The target was a MarR family protein from Leptospira, or possibly one domain of it: MNGLELFPEQWFVLVRLMKQPGCSQSDLGRDFDDRPSMARALRNMEEKGWIKIQSDPEDKRKNQVYPTKKGSEIYQLMVSVVTEERKRMFKKLSAQDFKTFKRIIDQIYEESLD

The starting design was a 91-residue minibinder: DEKELIRILVLYLKIIAFAMDALIYEKEIKGEEVDEETVEKVLHLFKLSLNLLKRVLKESDDDDDDIEEIKRIISELKFRYFEFTLSFFDD

Computed backbone of the complex, before any changes:
Amino acid sequence: MNGLELFPEQWFVLVRLMKQPGCSQSDLGRDFDDRPSMARALRNMEEKGWIKIQSDPEDKRKNQVYPTKKGSEIYQLMVSVVTEERKRMFKKLSAQDFKTFKRIIDQIYEESLD
Amino acid sequence: DEKELIRILVLYLKIIAFAMDALIYEKEIKGEEVDEETVEKVLHLFKLSLNLLKRVLKESDDDDDDIEEIKRIISELKFRYFEFTLSFFDD
Repeated sequence: MNGLELFPEQWFVLVRLMKQPGCSQSDLGRDFDDRPSMARALRNMEEKGWIKIQSDPEDKRKNQVYPTKKGSEIYQLMVSVVTEERKRMFKKLSAQDFKTFKRIIDQIYEESLD
Repeated sequence: DEKELIRILVLYLKIIAFAMDALIYEKEIKGEEVDEETVEKVLHLFKLSLNLLKRVLKESDDDDDDIEEIKRIISELKFRYFEFTLSFFDD
């Protein structure tokens, strides 16, 4: 991620929270399929001020996670970077190139069938 | 040779990830309709290949520098999978 130091777990959290702020720590761990890595990422992001966590006194896995203003700004910056990189990567490909590429994918898929 | 199998699987996954990026570009940036069947084929190939790579790595030495690099690539590929599903299957 060009000049923005985000680990995959952190980006996953920001993307998920932009769609559903207040989702639980348990949901994030399940969705990423790696609860220990997610727990570490959430602690790091809270320390950086990118998220805030509202505690559930009876069960920490039910803690609700929210983006902060800083976290939302980081998300928007990264979306812009990724979008511009995709534009640069693919702008030289013609519509015919994309059609050929999709046809090759179809052929590979057919060979993967039993 | 197990190292050769890993190398081929990584290359294959990178080609599939390029396909995912191309489909996201068509939908998100060009605003064009993307064939649902193609999306599902790419998703299937990615899942199949990633699961196989993970299984091969489970049988490998955890301290090998090559294995650590491949684990980092898997983390990036998991993010690309997540991004792809958001573009095509999430509200």

The structures and binding effects described here came from computer prediction, so they are informed guesses and not measurements.

The site was mostly helical. Binder helix 1 lay against the target's Phe90, Phe98 and Phe101, with Arg86 and Lys102 offering charged partners. Helix 2 met the target's Asp106, Ile108 and Tyr109, while helix 3 reached its Pro8, Trp11, Phe12, Val15 and Phe32. Each step mutated the current lead, initially the starting design, and was compared with it.

The first step was L23F/E76Q, which I'd call neutral for predicted binding. In helix 1, Leu23 had only grazed the target's Lys102, and Phe brushed Phe98 and Phe101 as well without settling against them. In helix 3, Gln76 stayed as marginal to the target's Pro8 as Glu had been. The binder's Glu26 lost its salt bridge to Lys102, and neither mutation was kept.

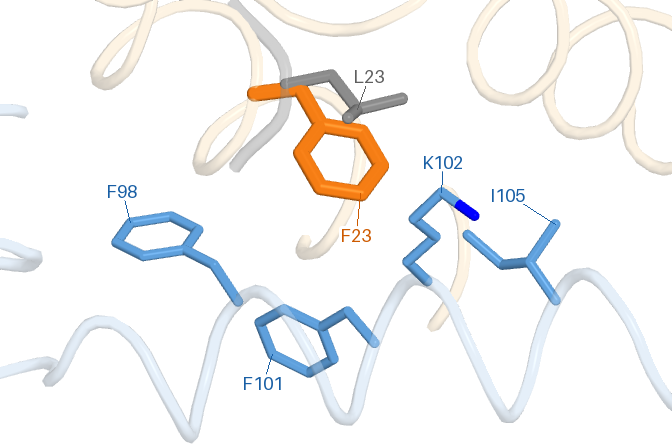
L23F, with the old side chain in gray, the new one in orange, and target residues Phe98, Phe101, Lys102 and Ile105 in blue. The close-ups each come from a single predicted structure, whose polar contacts are dashed; the text goes by what most predictions agree on, which may be fewer bonds.

With L23F alone, the modelled interaction was essentially unaffected. The ring found no lasting contact, and the target's Lys102 traded its salt bridge with binder Glu26 for one with Asp35. Extra bulk apparently offered nothing here, and the lead stood.

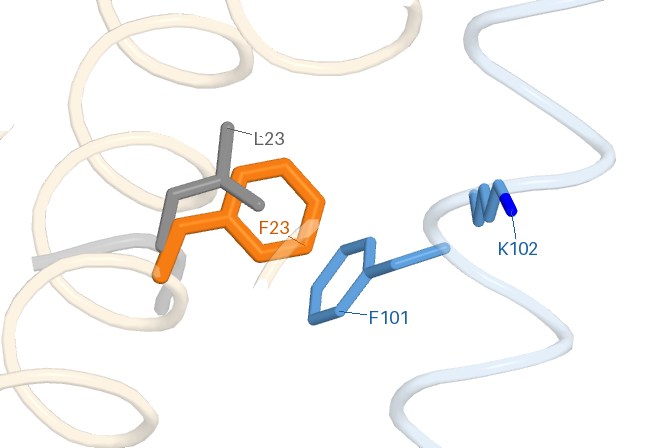
L23F beside the target's Phe101 and Lys102.

F82A/D91E left the predicted stability of the complex about the same. Phe82, in helix 3, had rested on the target's Phe12 and Val15, and Ala retained only Phe12. Lengthening loop residue 91 removed a faint contact with the target's Lys19. The large ring seemed dispensable in this pairing, but the lead did not change.

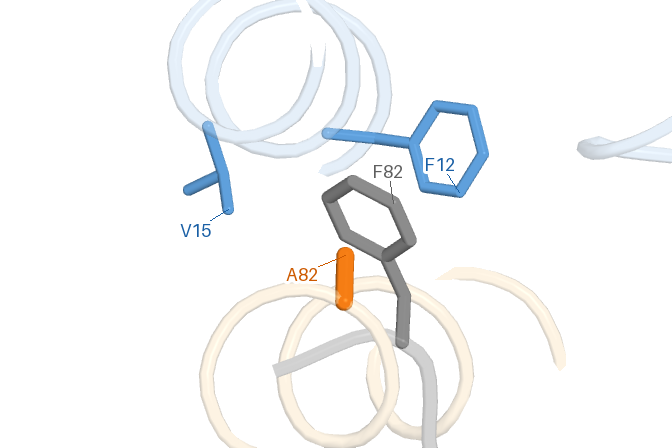
F82A with the target's Phe12 and Val15.

I'd call L48K a winner for predicted binding. Leu48, in helix 2, had made no consistent contact, whereas Lys hydrogen-bonded to the backbone of the target's Ser112. That residue ends a helix, where carbonyls often lack partners, so a long, flexible donor plausibly suited it. This became the current lead.

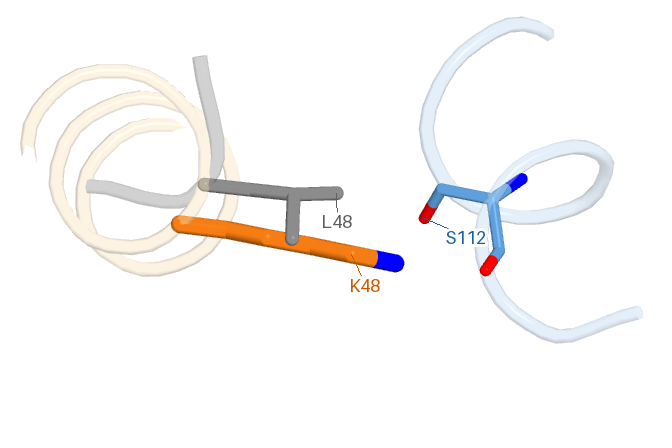
L48K and the target's Ser112.

The computed interaction was largely unaffected by F79Y. In helix 3, Phe79 had sat against the target's Trp11, Phe12 and Val15, and Tyr held the first two. Binder Phe82 also lost contact with the target's Arg16. The hydroxyl seemed tolerated without adding anything, and the mutation was not adopted at this step.

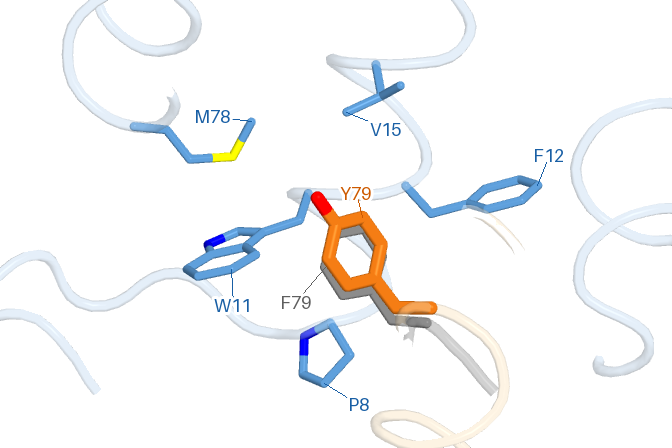
F79Y among the target's Pro8, Trp11, Phe12, Val15 and Met78.

A22Y/E26L/F79Y greatly stabilized the modelled complex. Ala22, in helix 1, had touched the target's Phe90 and Phe101, and Tyr extended to Leu93 and Phe98 too. Leu26 kept Glu's contact with the target's Phe98 but gave up the salt bridge to Lys102, which binder Asp35 took over. Tyr79 had the same partners as Phe, and binder Leu23 gained contact with the target's Phe101.

Since F79Y alone had been neutral, fuller burial of the target's hydrophobic patch by helix 1 was the likely explanation, although the contributions of Tyr22 and Leu26 could not be separated. All three mutations were carried forward.

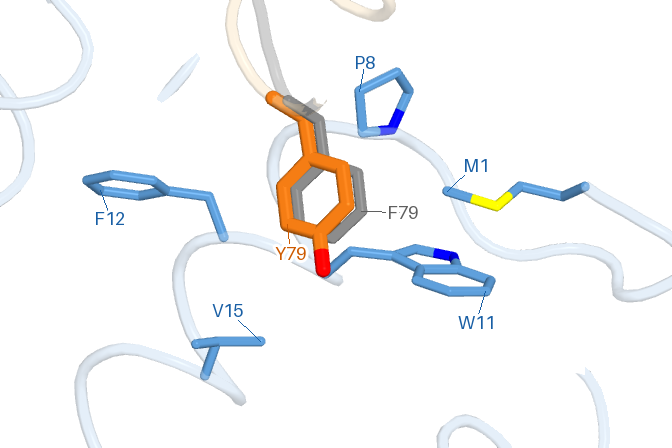
F79Y with the target's Met1, Pro8, Trp11, Phe12 and Val15.

D35Y was, I'd say, a loser for predicted binding. The loop's salt bridge to the target's Lys102 gave way to simple packing by Tyr. Binder Thr38 lost contact with that lysine, and Glu37 ended up near the target's like-charged Asp106. A ring was probably a poor substitute for a complementary charge, and Asp35 stayed.

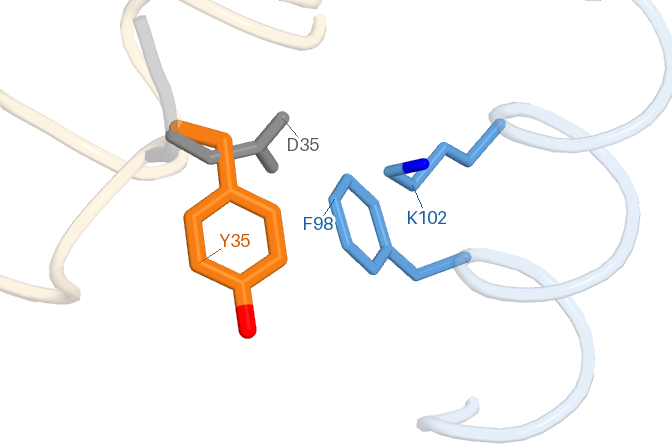
D35Y near the target's Phe98 and Lys102.

The predicted interaction suffered with S75E. Ser75, in helix 3, had fitted against the target's Pro8 and Phe32 and hydrogen-bonded to Glu9. Glu lost those contacts and lay near the target's Asp34, while neighboring binder contacts rearranged. Repulsion in this acidic corner was a plausible cause, and the lead kept Ser.

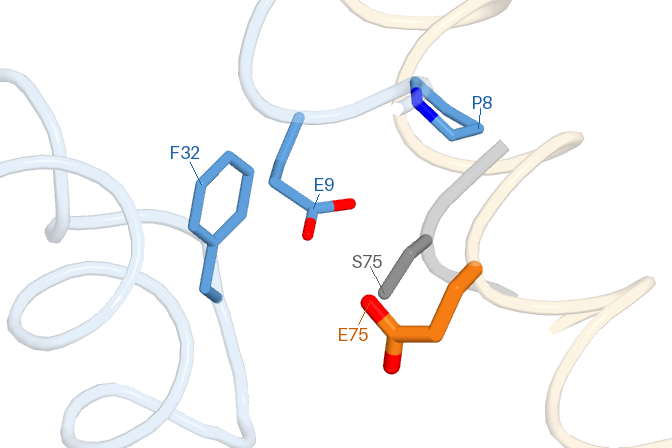
S75E with the target's Pro8, Glu9 and Phe32.

A19Y strongly destabilized the computed complex and was discarded. Ala19, in helix 1, had touched the target's Phe101, and Tyr added Lys102 and Ile105. However, binder Tyr22 and Leu23 both lost Phe101, and Tyr22 also lost Leu93, even as Ile15 and Phe18 gained contacts. The ring probably crowded an already well-filled patch, a reminder that touching more residues need not mean fitting better.

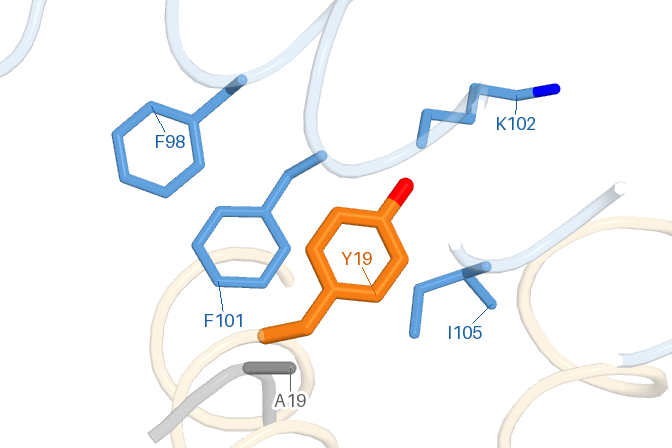
A19Y against the target's Phe98, Phe101, Lys102 and Ile105.

I'd count K41R/E76S/K78Q a loser for modelled binding. In helix 2, Arg41 preserved Lys's salt bridge to the target's Asp106 and its contact with Tyr109, but lost Ile105. Gln78, in helix 3, kept Lys's packing and backbone hydrogen bond at the target's Phe32, but dropped the bond to Asp33. Residue 76 still only skimmed the target's Pro8. Either lysine replacement could have been responsible, and the lead was retained.

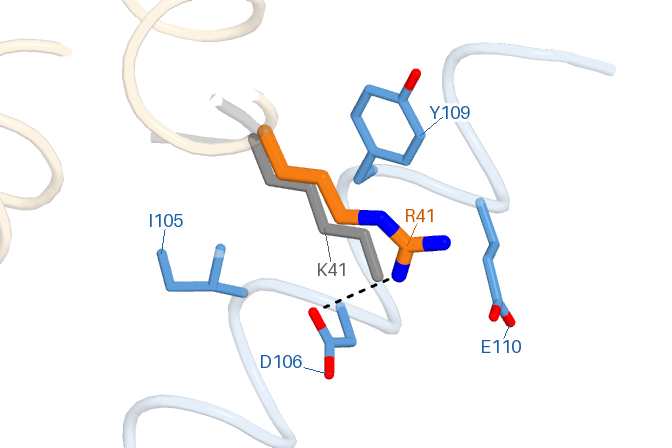
K41R with the target's Ile105, Asp106, Tyr109 and Glu110.

For Y22F/I24T/E76F, the predicted interaction suffered badly. Phe22 met the same hydrophobic target residues as Tyr, Thr24 still lay against the target's Arg86 as Ile had, and Phe76 made firmer contact with its Pro8. These contacts did not explain the drop, and no single mutation could be blamed. None was kept.

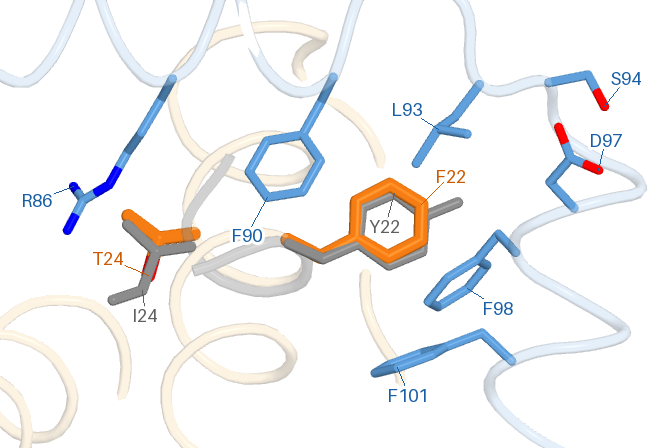
Y22F and I24T with the target's Arg86, Phe90, Leu93, Phe98 and Phe101.

L23A sharply destabilized the modelled complex and was rejected. By now Leu23 rested on the target's Phe98 and Phe101, and Ala held neither. Binder Tyr22 gained a hydrogen bond to the backbone of the target's Ser94 but lost Phe101. With Phe tolerated earlier, the inference was that this position needed enough hydrophobic bulk, at least in this lead.

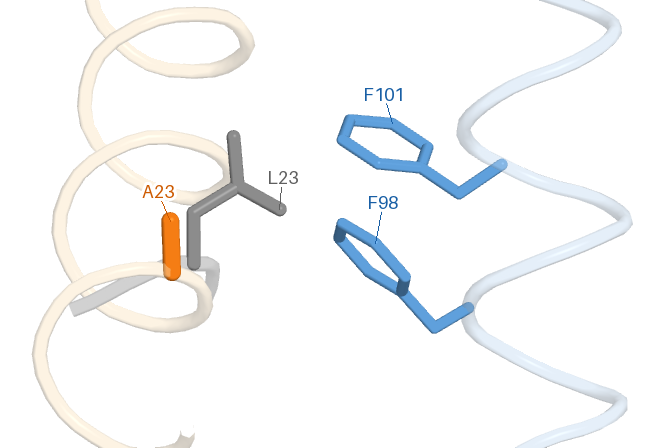
L23A beside the target's Phe98 and Phe101.

I'd call S75L/R80L a loser for computed binding. Leu75 touched the target's Pro8, Glu9 and Phe32 but could not make Ser's hydrogen bond, and binder Lys78 lost its bond to the backbone of Asp33. Leu80, also in helix 3, removed a positive charge near the target's Arg86, which ought to have helped. As with S75E, losing the small serine may have been the problem, though the pairing left that uncertain. The lead stood.

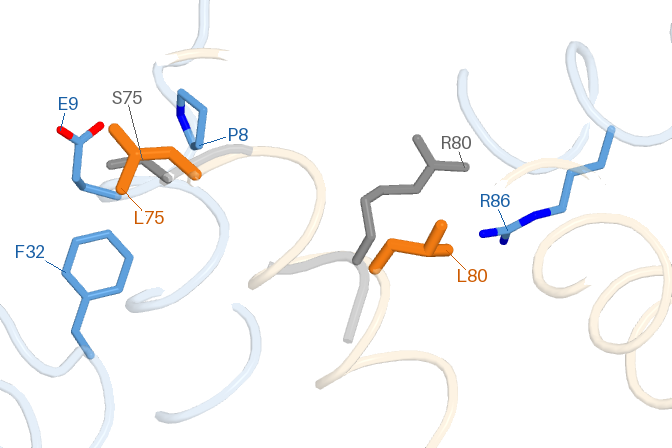
S75L and R80L with the target's Pro8, Glu9, Phe32 and Arg86.

The modelled interaction suffered heavily with K41A/E76Q/K78Y. Ala41 gave up Lys's contacts with the target's Ile105 and Tyr109 and its salt bridge to Asp106. Tyr78 packed against and hydrogen-bonded to the target's Asp33 but lost Phe32, while Gln76 remained peripheral. Binder residues 22, 23 and 26 also shed aromatic contacts. The lysines again seemed the likelier source of the loss, and all three mutations were dropped.

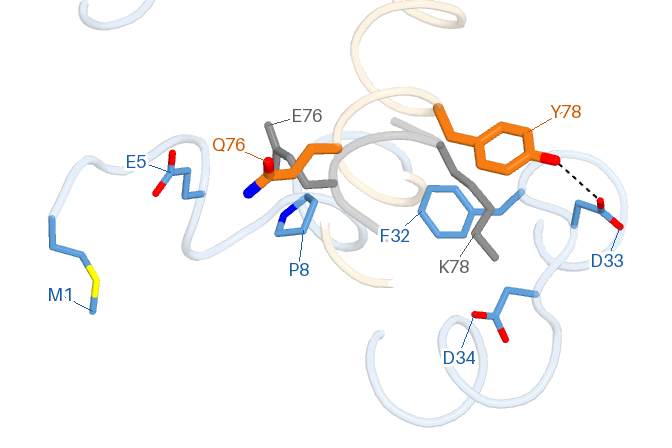
K78Y and E76Q near the target's Pro8, Phe32, Asp33 and Asp34.

D21F greatly destabilized the predicted complex. Asp21, in helix 1, had touched the target's Phe90 and formed a salt bridge with Arg86. Phe lay against both but offered no charge, and binder Ile24 lost contact with Arg86. The missing ion pair was the likely cause, so Asp remained.

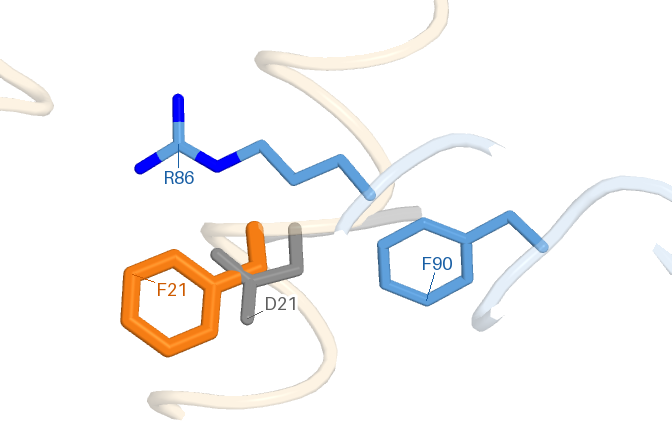
D21F with the target's Arg86 and Phe90.

D21R/L86I I'd also call a loser for predicted binding. Arg21 kept the target's Phe90 but lost the salt bridge, and binder Ile24 again let go of the target's Arg86. In helix 3, the binder's Ile86 only grazed the target's Val15 and Lys19, where Leu had packed against Lys19. The result fitted a preference for an acid at position 21, though L86I may have contributed. The lead was unchanged.

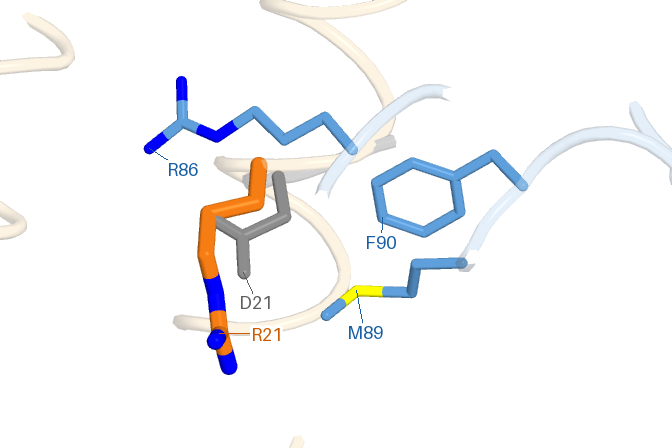
D21R with the target's Arg86, Met89 and Phe90.

The computed interaction benefited from F18T/H44F. In helix 1, Thr18 kept Phe's contact with the target's Phe90 but lost Met89. In helix 2, Phe44 kept His's contact with the target's Tyr109 and added Leu113. A more hydrophobic ring plausibly suited that surface, but neither mutation was tested alone. Both were carried forward.

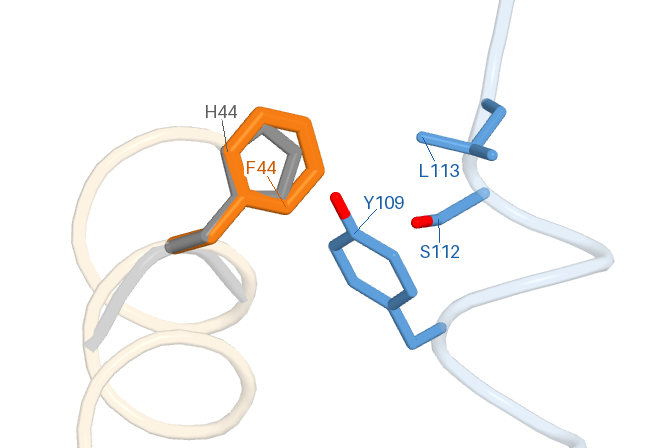
H44F with the target's Tyr109, Ser112 and Leu113.

That lead, carrying F18T/A22Y/E26L/H44F/L48K/F79Y, was the best overall, with a confidently modelled interface and far better predicted binding than the start: DEKELIRILVLYLKIIATAMDYLIYLKEIKGEEVDEETVEKVLFLFKKSLNLLKRVLKESDDDDDDIEEIKRIISELKYRYFEFTLSFFDD

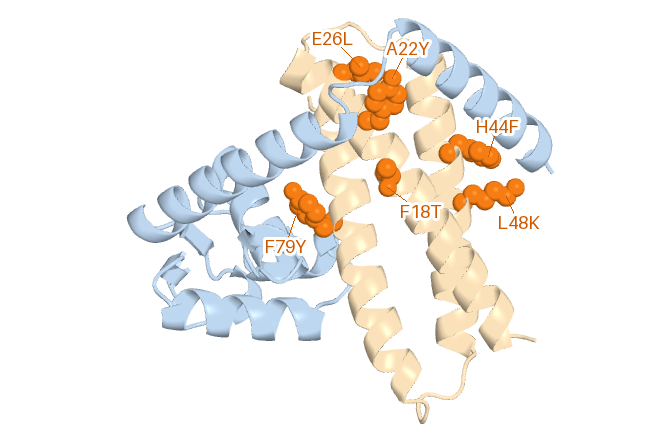
The final complex, with the target in pale blue, the binder in pale orange, and side chains that differ from the start as orange spheres.

The predictions favored close hydrophobic coverage of the target's Phe90, Leu93, Phe98 and Phe101, supplied by binder Tyr22, Leu23 and Leu26, with a small residue at 19. Around that core, they favored acids at binder positions 21 and 35, facing the target's Arg86 and Lys102, and a lysine at 48 to reach the backbone of Ser112. Ser75 was preferred beside the target's Glu9. Evidence from combined mutations also supported Lys41 by the target's Asp106, Lys78 by the backbone of its Phe32 and Asp33, and Phe44 over its Tyr109 and Leu113. Either Phe or Tyr served at binder position 79. The changes to avoid, on these predictions, were a bulky ring at 19, trimming 23 to Ala, giving up the salt bridges at 21 and 35, and putting an acid at 75.